Editing a minibinder against LigB

The target is the SPBc2 prophage-derived DNA ligase-like protein LigB from Paenibacillaceae, possibly just one domain of it.

Target sequence: MFIAPMLLEKREEPFDDDRYVFEPKIDGHRLVISLSGGRLNMYTRHGNEVTRQYPELHDVPTRSDIVLDGEVACVNSVTGAIEFESVMERFKLAKEARITEAARTRPVHFFAFDVLSVAGRDVRNLPLTERKAILNESITNNPYFSRVLSVEGTGRSLFDVVQARRLEGIVAKRKDSAYVSRRSAAWLKVINYEYADVYIAGWRKEEFGWLAQDESGRGVGIVELAVPVAHRKAFYSVARALVTGEDRAFVYVEPRVKVRVRFRNWTSGGRLRTPEFVKFIV

Starting binder, 63 residues: MEDKEDEIIEKKVEKVVKKKKKDDNPDEVIKELEKLLKKVPKKNWQLLIRIEALIKEFKKKKK

Folding the sequences together gives this model.
């Protein structure tokens, strides 16, 4: 049975507050694992069943029926690095033979951070601290499953360590919160952004997006997030004089307008992952 | 992350943190946490960052 997962609100800065526990934000994808009446089902955050994608997770280390909330990710076994592109490759596999082989050669790991039901009893109305205690009693760590570790009250120190290790960020969770199947201010994400200055080399015609390139002229992605209407208008007022050409999808410009963006990380292909506009650089 | 040694280290970290409430000597706590940190394998990134964050907090309290 699918239970829609609790979703996070964004917070710009880390903070310290004894009403919260703080956890690393794990760079993978959300997974709800349901074991009920001997039947195992695993769901994405949107309720798509993905049970067959991760056969290495089919032996859930529990003594009873359970519904777990967590993140599935790929961890480099030598360095401990969390490899987002690797889990997305696992997610996309279609052929069962490839899925079976990848489960052996590139296994995923499930990081459990909440429990929604144990032995047929719904525990979502209990405070987070009680759900965490139940989680710790209900599953054991093994090569494919771990409980997420947290610190109480000290989000700034955790963020500093996360930042130094180039991890995705942290999640602040209210100790007294119930689990709700919606976006809630009781769970706050603080993202460890990277920053870059890039040039606008054009714009997309059909929906908003600026073509970005680095100082060498190499394309590094499309900036389509966090650009206020006023800033869009300001760009176009200058951009008409810079047009160098166009095709069906794009209008190209001399790369003279420089912008600061923030993003999650550089992809293996040298592109910005999820860039957001910050400001023009004058 | 399934290593029995890692579970032992996790329990020792909890004992060190609980002992801190009765003992106002953060230098001793920091030294114990630093010893435990050295035993944690690289692949157990969660335990590493948790111990590092705790050490950072106890260093703040020295001031």
């Amino acid at each position: 049975m699918f239970i829609a997962p609790m979703l996070l609100e964004k917070r710009e800065e880390p903070f310290d507050d004894d009403r919260y526990v703080f956890e690393p934000k794990i760079d993978g994808h959300r997974l709800v694992i349901s074991l009920s009446g001997g039947r195992l089902n695993m769901y994405t955050r949107h309720g798509n069943e993905v049970t067959r994608q991760y056969p290495e997770l089919h032996d859930v280390p529990t003594r009873s029926d359970i519904v777990l909330d967590g993140e599935v990710a790929c961890v480099n076994s030598v360095t401990g690095a969390i490899e987002f592109e690797s889990v997305m490759e696992r997610f996309k596999l279609a052929k069962e033979a490839r899925i079976t082989e990848a489960a052996r050669t590139r296994p995923v790991h499930f990081f459990a951070f909440d429990v929604l039901s144990v032995a047929g009893r719904d525990v979502r109305n209990l405070p987070l601290t009680e759900r965490k205690a139940i989680l710790n009693e209900s599953i054991t760590n093994n090569p494919y499953f771990s409980r997420v570790l947290s610190v109480e009250g000290t989000g700034r120190s955790l963020f500093d360590v996360v930042q130094a290790r180039r991890l995705e960020g942290i999640v602040a969770k209210r100790k007294d919160s119930a689990y709700v199947s919606r976006r809630s201010a009781a769970w706050l994400k603080v993202i460890n952004y990277e920053y870059a200055d890039v040039y606008i080399a054009g714009w997309r015609k059909e929906e908003f997006g600026w073509l970005a390139q680095d100082e060498s002229g190499r394309g590094v992605g499309i900036v389509e997030l966090a650009v206020p209407v006023a800033h869009r208008k300001a760009f176009y007022s200058v951009a008409r004089a810079l047009v160098t050409g166009e095709d069906r999808a794009f209008v190209y410009v001399e790369p003279r307008v420089k912008v600061r963006v923030r993003f999650r990380n550089w992809t293996s292909g040298g592109r910005l992952r999820t860039p957001e506009f910050v400001k023009f650089i004058v | 992350m399934e290593d029995k040694e890692d579970e032992i280290i996790e329990k020792k970290v909890e004992k060190v943190v609980k002992k801190k409430k009765k003992d106002d000597n953060p230098d001793e706590v920091i030294k114990e946490l630093e010893k435990l940190l050295k035993k944690v394998p690289k692949k157990n990134w969660q335990l590493l960052i948790r111990i590092e964050a705790l050490i950072k907090e106890f260093k703040k309290k020295k001031k």

The site combines a nonpolar patch around target Pro24, Phe111 and Leu167, a backbone stretch from Arg147 to Ser150, and a helix carrying Ser157 through Arg165. The binder meets it with its third helix. All structures here are models, and binding effects are predicted from them, not measured.

Each round edits the baseline, the best design so far. Edited residues belong to the binder, and the partners they touch belong to the target.

1. Q: Ala53 rests on target Leu158, while Glu57 touches Thr154, hydrogen-bonds to Ser157 and lies near the like-charged Asp16. What follows from Ala53 to Gly and Glu57 to Lys? A: The pair is predicted to destabilize the complex greatly. Gly53 loses Leu158, and Lys57 keeps only Thr154. Glycine may both leave a gap and loosen the helix.

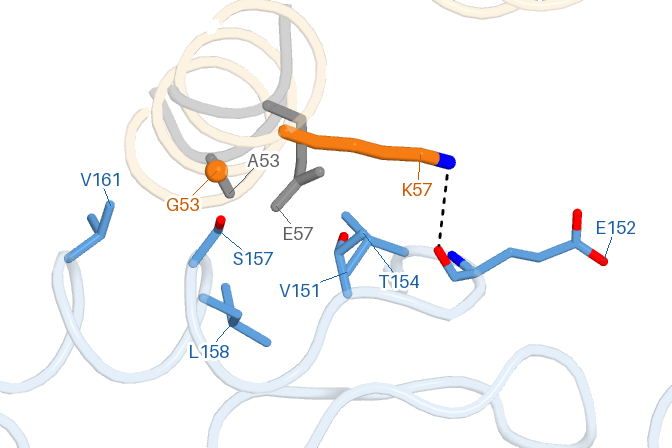
Glu57 to Lys and Ala53 to Gly near target Thr154, Ser157 and Leu158, with old side chains gray, new ones orange and target residues blue. Dashes in these pictures mark polar contacts in a single prediction; the description keeps to bonds found in a majority of the models.

2. Q: Glu2 has no lasting partner, Ala53 touches Leu158, and Gln46 lies against Phe111, Val148 and Leu149, hydrogen-bonding to the Arg147 and Leu149 backbone. How do Glu2 to Ser, Gln46 to Thr and Ala53 to Leu fare? A: The predicted effect is strongly negative. No reliable binding arrangement emerges. Threonine may be too short for those bonds, or leucine too bulky.

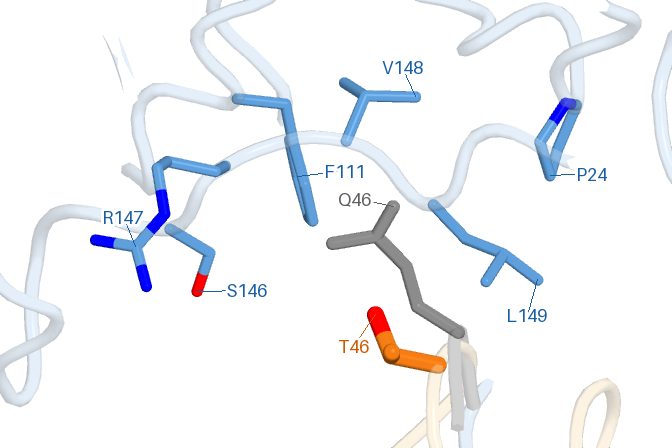
Gln46 to Thr beside target Phe111, Arg147 and Leu149.

3. Q: Gln46 bonds to the target backbone, and Leu48 leans on Arg165. What about Gln46 to Lys with Leu48 to Met? A: This is a much poorer predicted binder, and its placement is uncertain. Lysine cannot both donate and accept hydrogen bonds as glutamine's amide does, a plausible but unisolated cause.

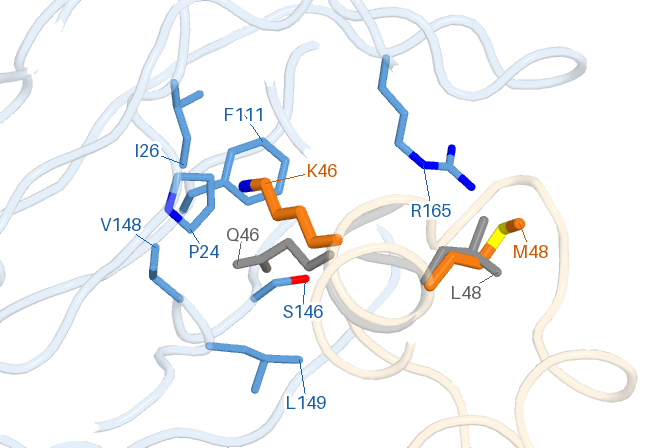
Gln46 to Lys and Leu48 to Met, overlaid on the earlier pose near target Phe111, Leu149 and Arg165.

4. Q: Ile49 contacts Pro24, Leu158, Val161, Arg165 and Leu167, and Glu57 bonds to Ser157 near Asp16. What do Ile49 to Val and Glu57 to Ala do? A: They are predicted to boost binding, and both enter the baseline. Val49 keeps Val161 and Ala57 keeps Thr154. Binder Leu54 gains Val151, while binder Lys60 loses its bond to Ser157. Relief of charge repulsion or an easier fit for valine may outweigh the lost contacts.

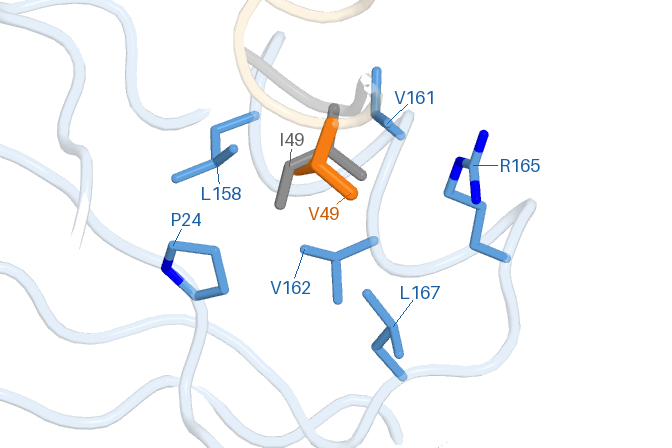
Ile49 to Val among target Pro24, Leu158, Val161 and Leu167.

5. Q: Glu52 touches Val161 and forms a salt bridge with Arg165, while Lys56 lies along Ser157 and Asp160. What happens with Glu52 to Val and Lys56 to Ala? A: Predicted binding diminishes sharply. The model finds no convincing placement, perhaps because valine cannot pair with arginine and alanine covers little of the target helix.

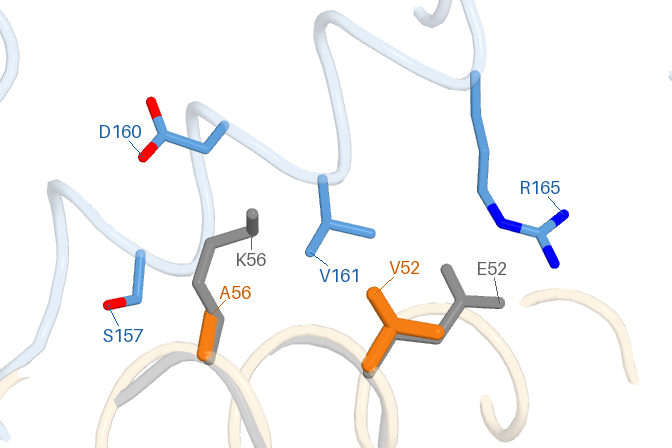
Glu52 to Val and Lys56 to Ala, overlaid on the earlier pose near target Asp160 and Arg165.

6. Q: Asp3, in the binder's first helix, grazes Asn142 and Pro143, and Ala57 touches Thr154. How do Asp3 to Glu and Ala57 to Ile compare? A: Predicted binding is about unchanged, so the baseline stays. Glu3 sits more fully against its neighbours, and Ile57 still meets Thr154. Extra bulk at these edges apparently adds little.

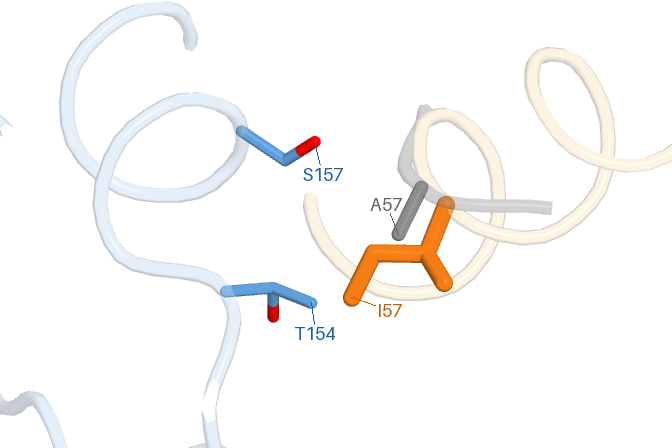
Ala57 to Ile beside target Thr154 and Ser157.

7. Q: Val49 touches Val161, and Leu54 touches Val151. What comes of Val49 to Ile and Leu54 to Met? A: They are predicted to destabilize the complex. Ile49 regains Pro24, Arg165 and Leu167, and Met54 keeps Val151, but binder Trp45 loses Val75. The larger residue at 49 may shift the helix, though methionine could also be responsible.

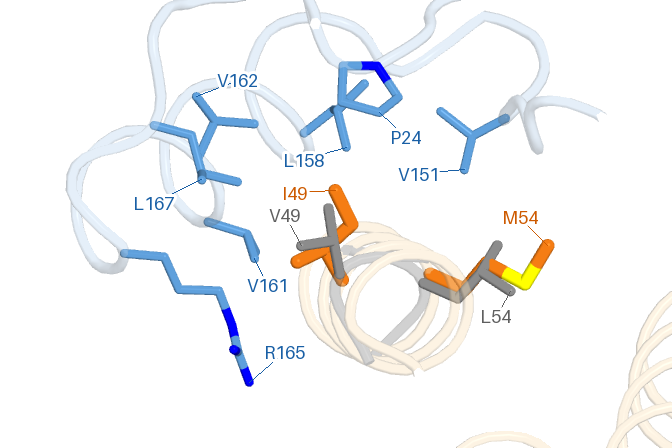
Val49 to Ile and Leu54 to Met near target Pro24, Val151 and Val161.

8. Q: Glu7 has no regular partner, Leu48 meets Arg165, and Ala57 meets Thr154. What results from Glu7 to Ser, Leu48 to Asn and Ala57 to Arg? A: The predicted effect is neutral. Ser7 stays free, Asn48 only brushes Arg165, and Arg57 adds a hydrogen bond to the Glu152 backbone. Tolerance of arginine here suggests that glycine was the larger problem in round 1.

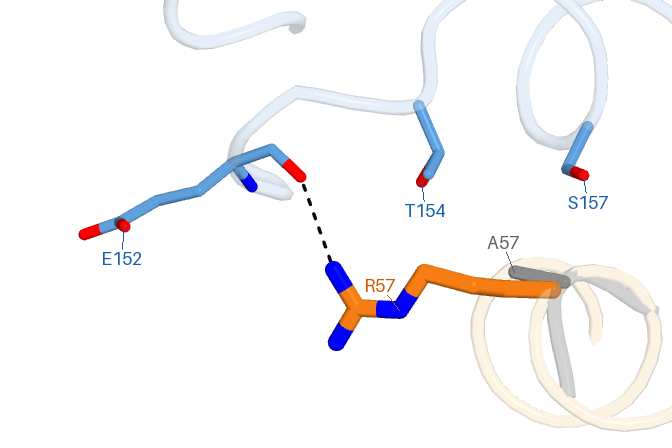
Ala57 to Arg near target Glu152 and Thr154.

9. Q: Arg50 touches Leu149 and bonds to the Ser150 backbone, Glu52 pairs with Arg165, and Ala53 faces Leu158. What about Arg50 to Val, Glu52 to Tyr and Ala53 to Leu? A: The variant is a far poorer predicted binder, with no dependable fit to inspect. Losing the hydrogen bond, losing the salt bridge or crowding Leu158 could each contribute.

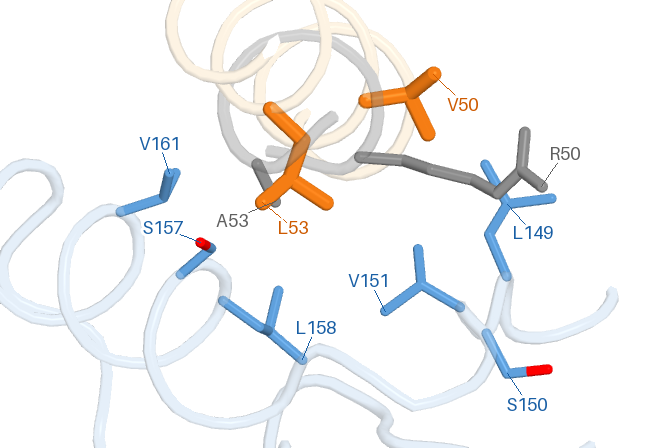
Ala53 to Leu and Arg50 to Val near target Leu149, Ser150 and Leu158.

10. Q: Glu7 is unengaged, Arg50 bonds to Ser150, and Trp45 nestles among Pro24, Ile26, Val75, Ile82, Phe111 and Leu167. How do Glu7 to Asp, Trp45 to Thr and Arg50 to Lys fare? A: Predicted binding holds roughly steady. Asp7 grazes Asn141, Thr45 hydrogen-bonds to the Gly80 backbone, and Lys50 keeps arginine's contacts while adding Val151. The contacts leave it unclear why losing the large ring costs so little.

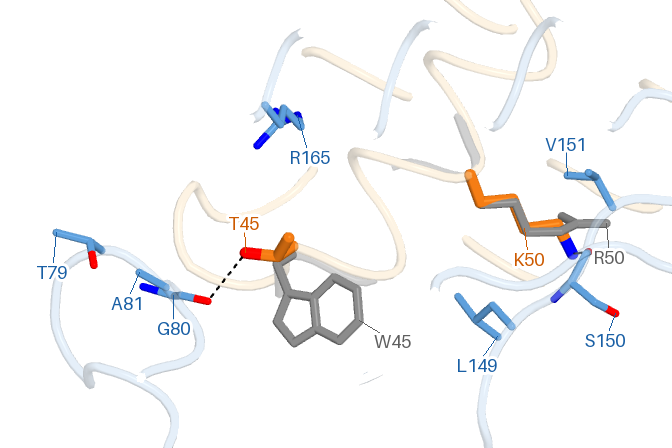
Trp45 to Thr and Arg50 to Lys near target Gly80, Leu149 and Ser150.

11. Q: Leu48 touches Arg165, Leu54 touches Val151, and Lys60 now forms a salt bridge with Asp160. What follows from Leu48 to Trp, Leu54 to Ile and Lys60 to His? A: The predicted effect is negative. Trp48 stays on Arg165, Ile54 hardly reaches Val151, and His60 bonds to Ser157 instead of Asp160. Binder Glu52 also loses its bridge to Arg165, so weaker charge pairing is a likely cause.

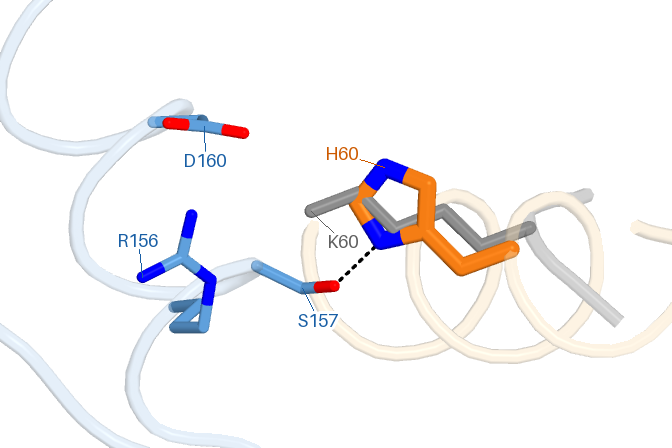
Lys60 to His beside target Ser157 and Asp160.

12. Q: Leu48 lies on Arg165, and Lys56 on Ser157 and Asp160. What do Leu48 to Lys and Lys56 to Val do? A: Predicted stability hardly moves. Lys48 skims Arg165, Val56 keeps only Ser157, and binder Leu54 loses Val151. Neither close packing at 48 nor positive charge at 56 seems essential.

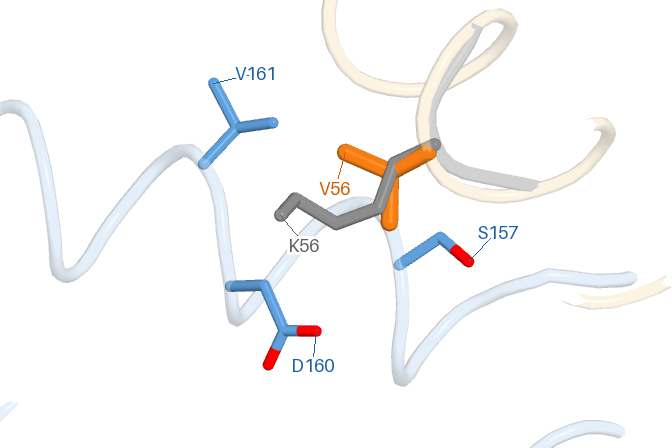
Lys56 to Val beside target Ser157 and Asp160.

13. Q: Asp3 brushes Asn142 and Pro143, Asp6 has no steady partner, and Lys56 spans Ser157 and Asp160. What happens with Asp3 to Gly, Asp6 to Glu and Lys56 to Leu? A: They are predicted to stabilize the complex, and all three join the baseline. Gly3 and Glu6 make no lasting contact, while Leu56 keeps both partners. Leucine may cover that surface with less flexibility than lysine, although its share is not isolated.

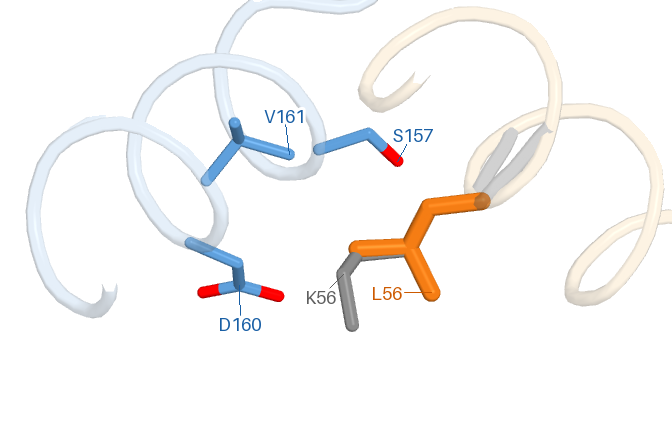
Lys56 to Leu near target Ser157, Asp160 and Val161.

14. Q: Glu10 touches Leu149, Ala53 touches Leu158, and Lys60 pairs with Asp160. How do Glu10 to Gln, Ala53 to Met and Lys60 to His compare? A: The set is predicted to diminish binding. Gln10 disengages, His60 loses the bridge, and Met53 spreads across Ser157, Leu158 and Val161. Binder Gln46 and Leu47 lose packing on Leu149, and binder Arg50 loses its Ser150 bond, suggesting that methionine pries the helix away.

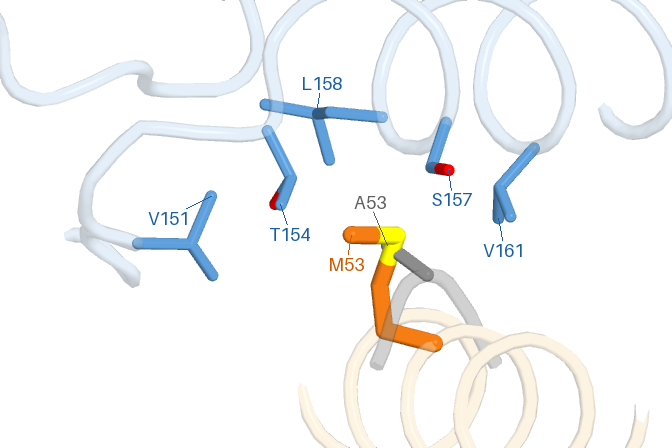
Ala53 to Met against target Ser157, Leu158 and Val161.

15. Q: Lys42, in a binder loop, skims Val78, Thr79 and Gly80; Arg50 bonds to Ser150; Leu56 covers Ser157 and Asp160. What about Lys42 to Glu, Arg50 to Lys and Leu56 to Ile? A: The predicted effect is negligible. Glu42 remains peripheral, Lys50 keeps the bond and adds Val151, and Ile56 retains only Ser157. Small gains and losses may cancel.

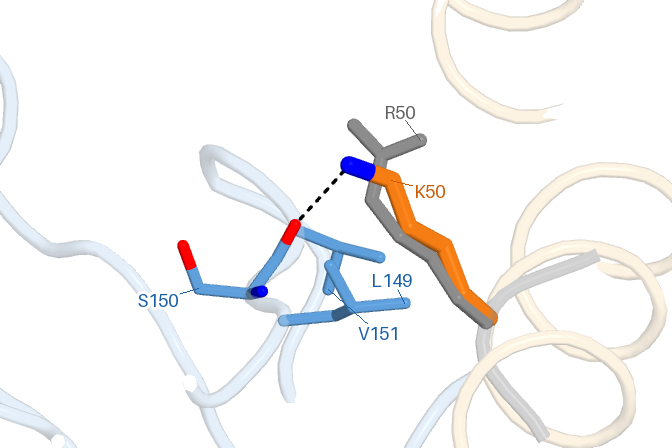
Arg50 to Lys beside target Leu149, Ser150 and Val151.

16. Q: Glu7 now brushes Arg147, and Arg50 engages Leu149 and Ser150. What results from Glu7 to Asp and Arg50 to Lys? A: This is a comparable predicted binder, and the baseline stands. Asp7 hydrogen-bonds to Asn141, Lys50 again adds Val151, and binder Trp45 loses Val75. Either long, basic side chain seems able to reach the Ser150 backbone.

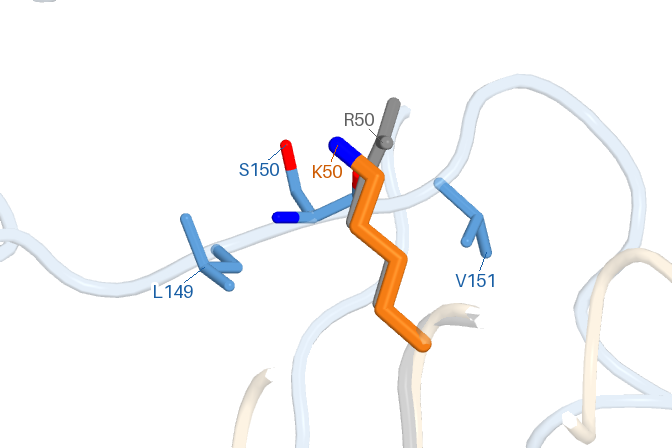
Arg50 to Lys alongside target Leu149, Ser150 and Val151.

The best design comes from round 13 and carries Asp3 to Gly, Asp6 to Glu, Ile49 to Val, Lys56 to Leu and Glu57 to Ala. It is a far better predicted binder than the start, with a confidently modelled interface.

Final sequence: MEGKEEEIIEKKVEKVVKKKKKDDNPDEVIKELEKLLKKVPKKNWQLLVRIEALILAFKKKKK

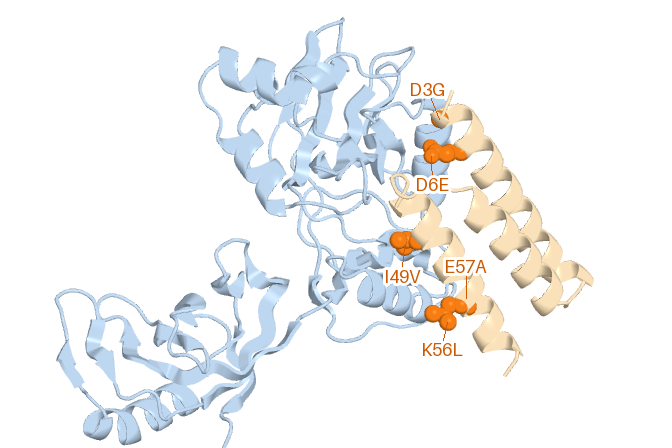
The whole final complex, with the target pale blue, the binder pale orange and changed side chains as orange spheres.

For this target, the predictions favor a helix with compact nonpolar residues at its centre: binder Val49 against Val161 and Ala53 against Leu158, flanked by Leu54 on Val151 and Leu56 on Ser157 and Asp160. They also favor polar anchors: binder Gln46 and a long, basic residue at 50 for the target backbone, Glu52 for Arg165, and Lys60 for Asp160. Binder Trp45 covers the nonpolar patch but appears replaceable, position 48 tolerates asparagine or lysine, and 57 accepts alanine, isoleucine or arginine.

The predictions argue against glycine or bulk at 53, replacing Gln46 or Glu52, histidine at 60, and possibly an acid at 57. Every round combines edits, so these preferences remain inferences.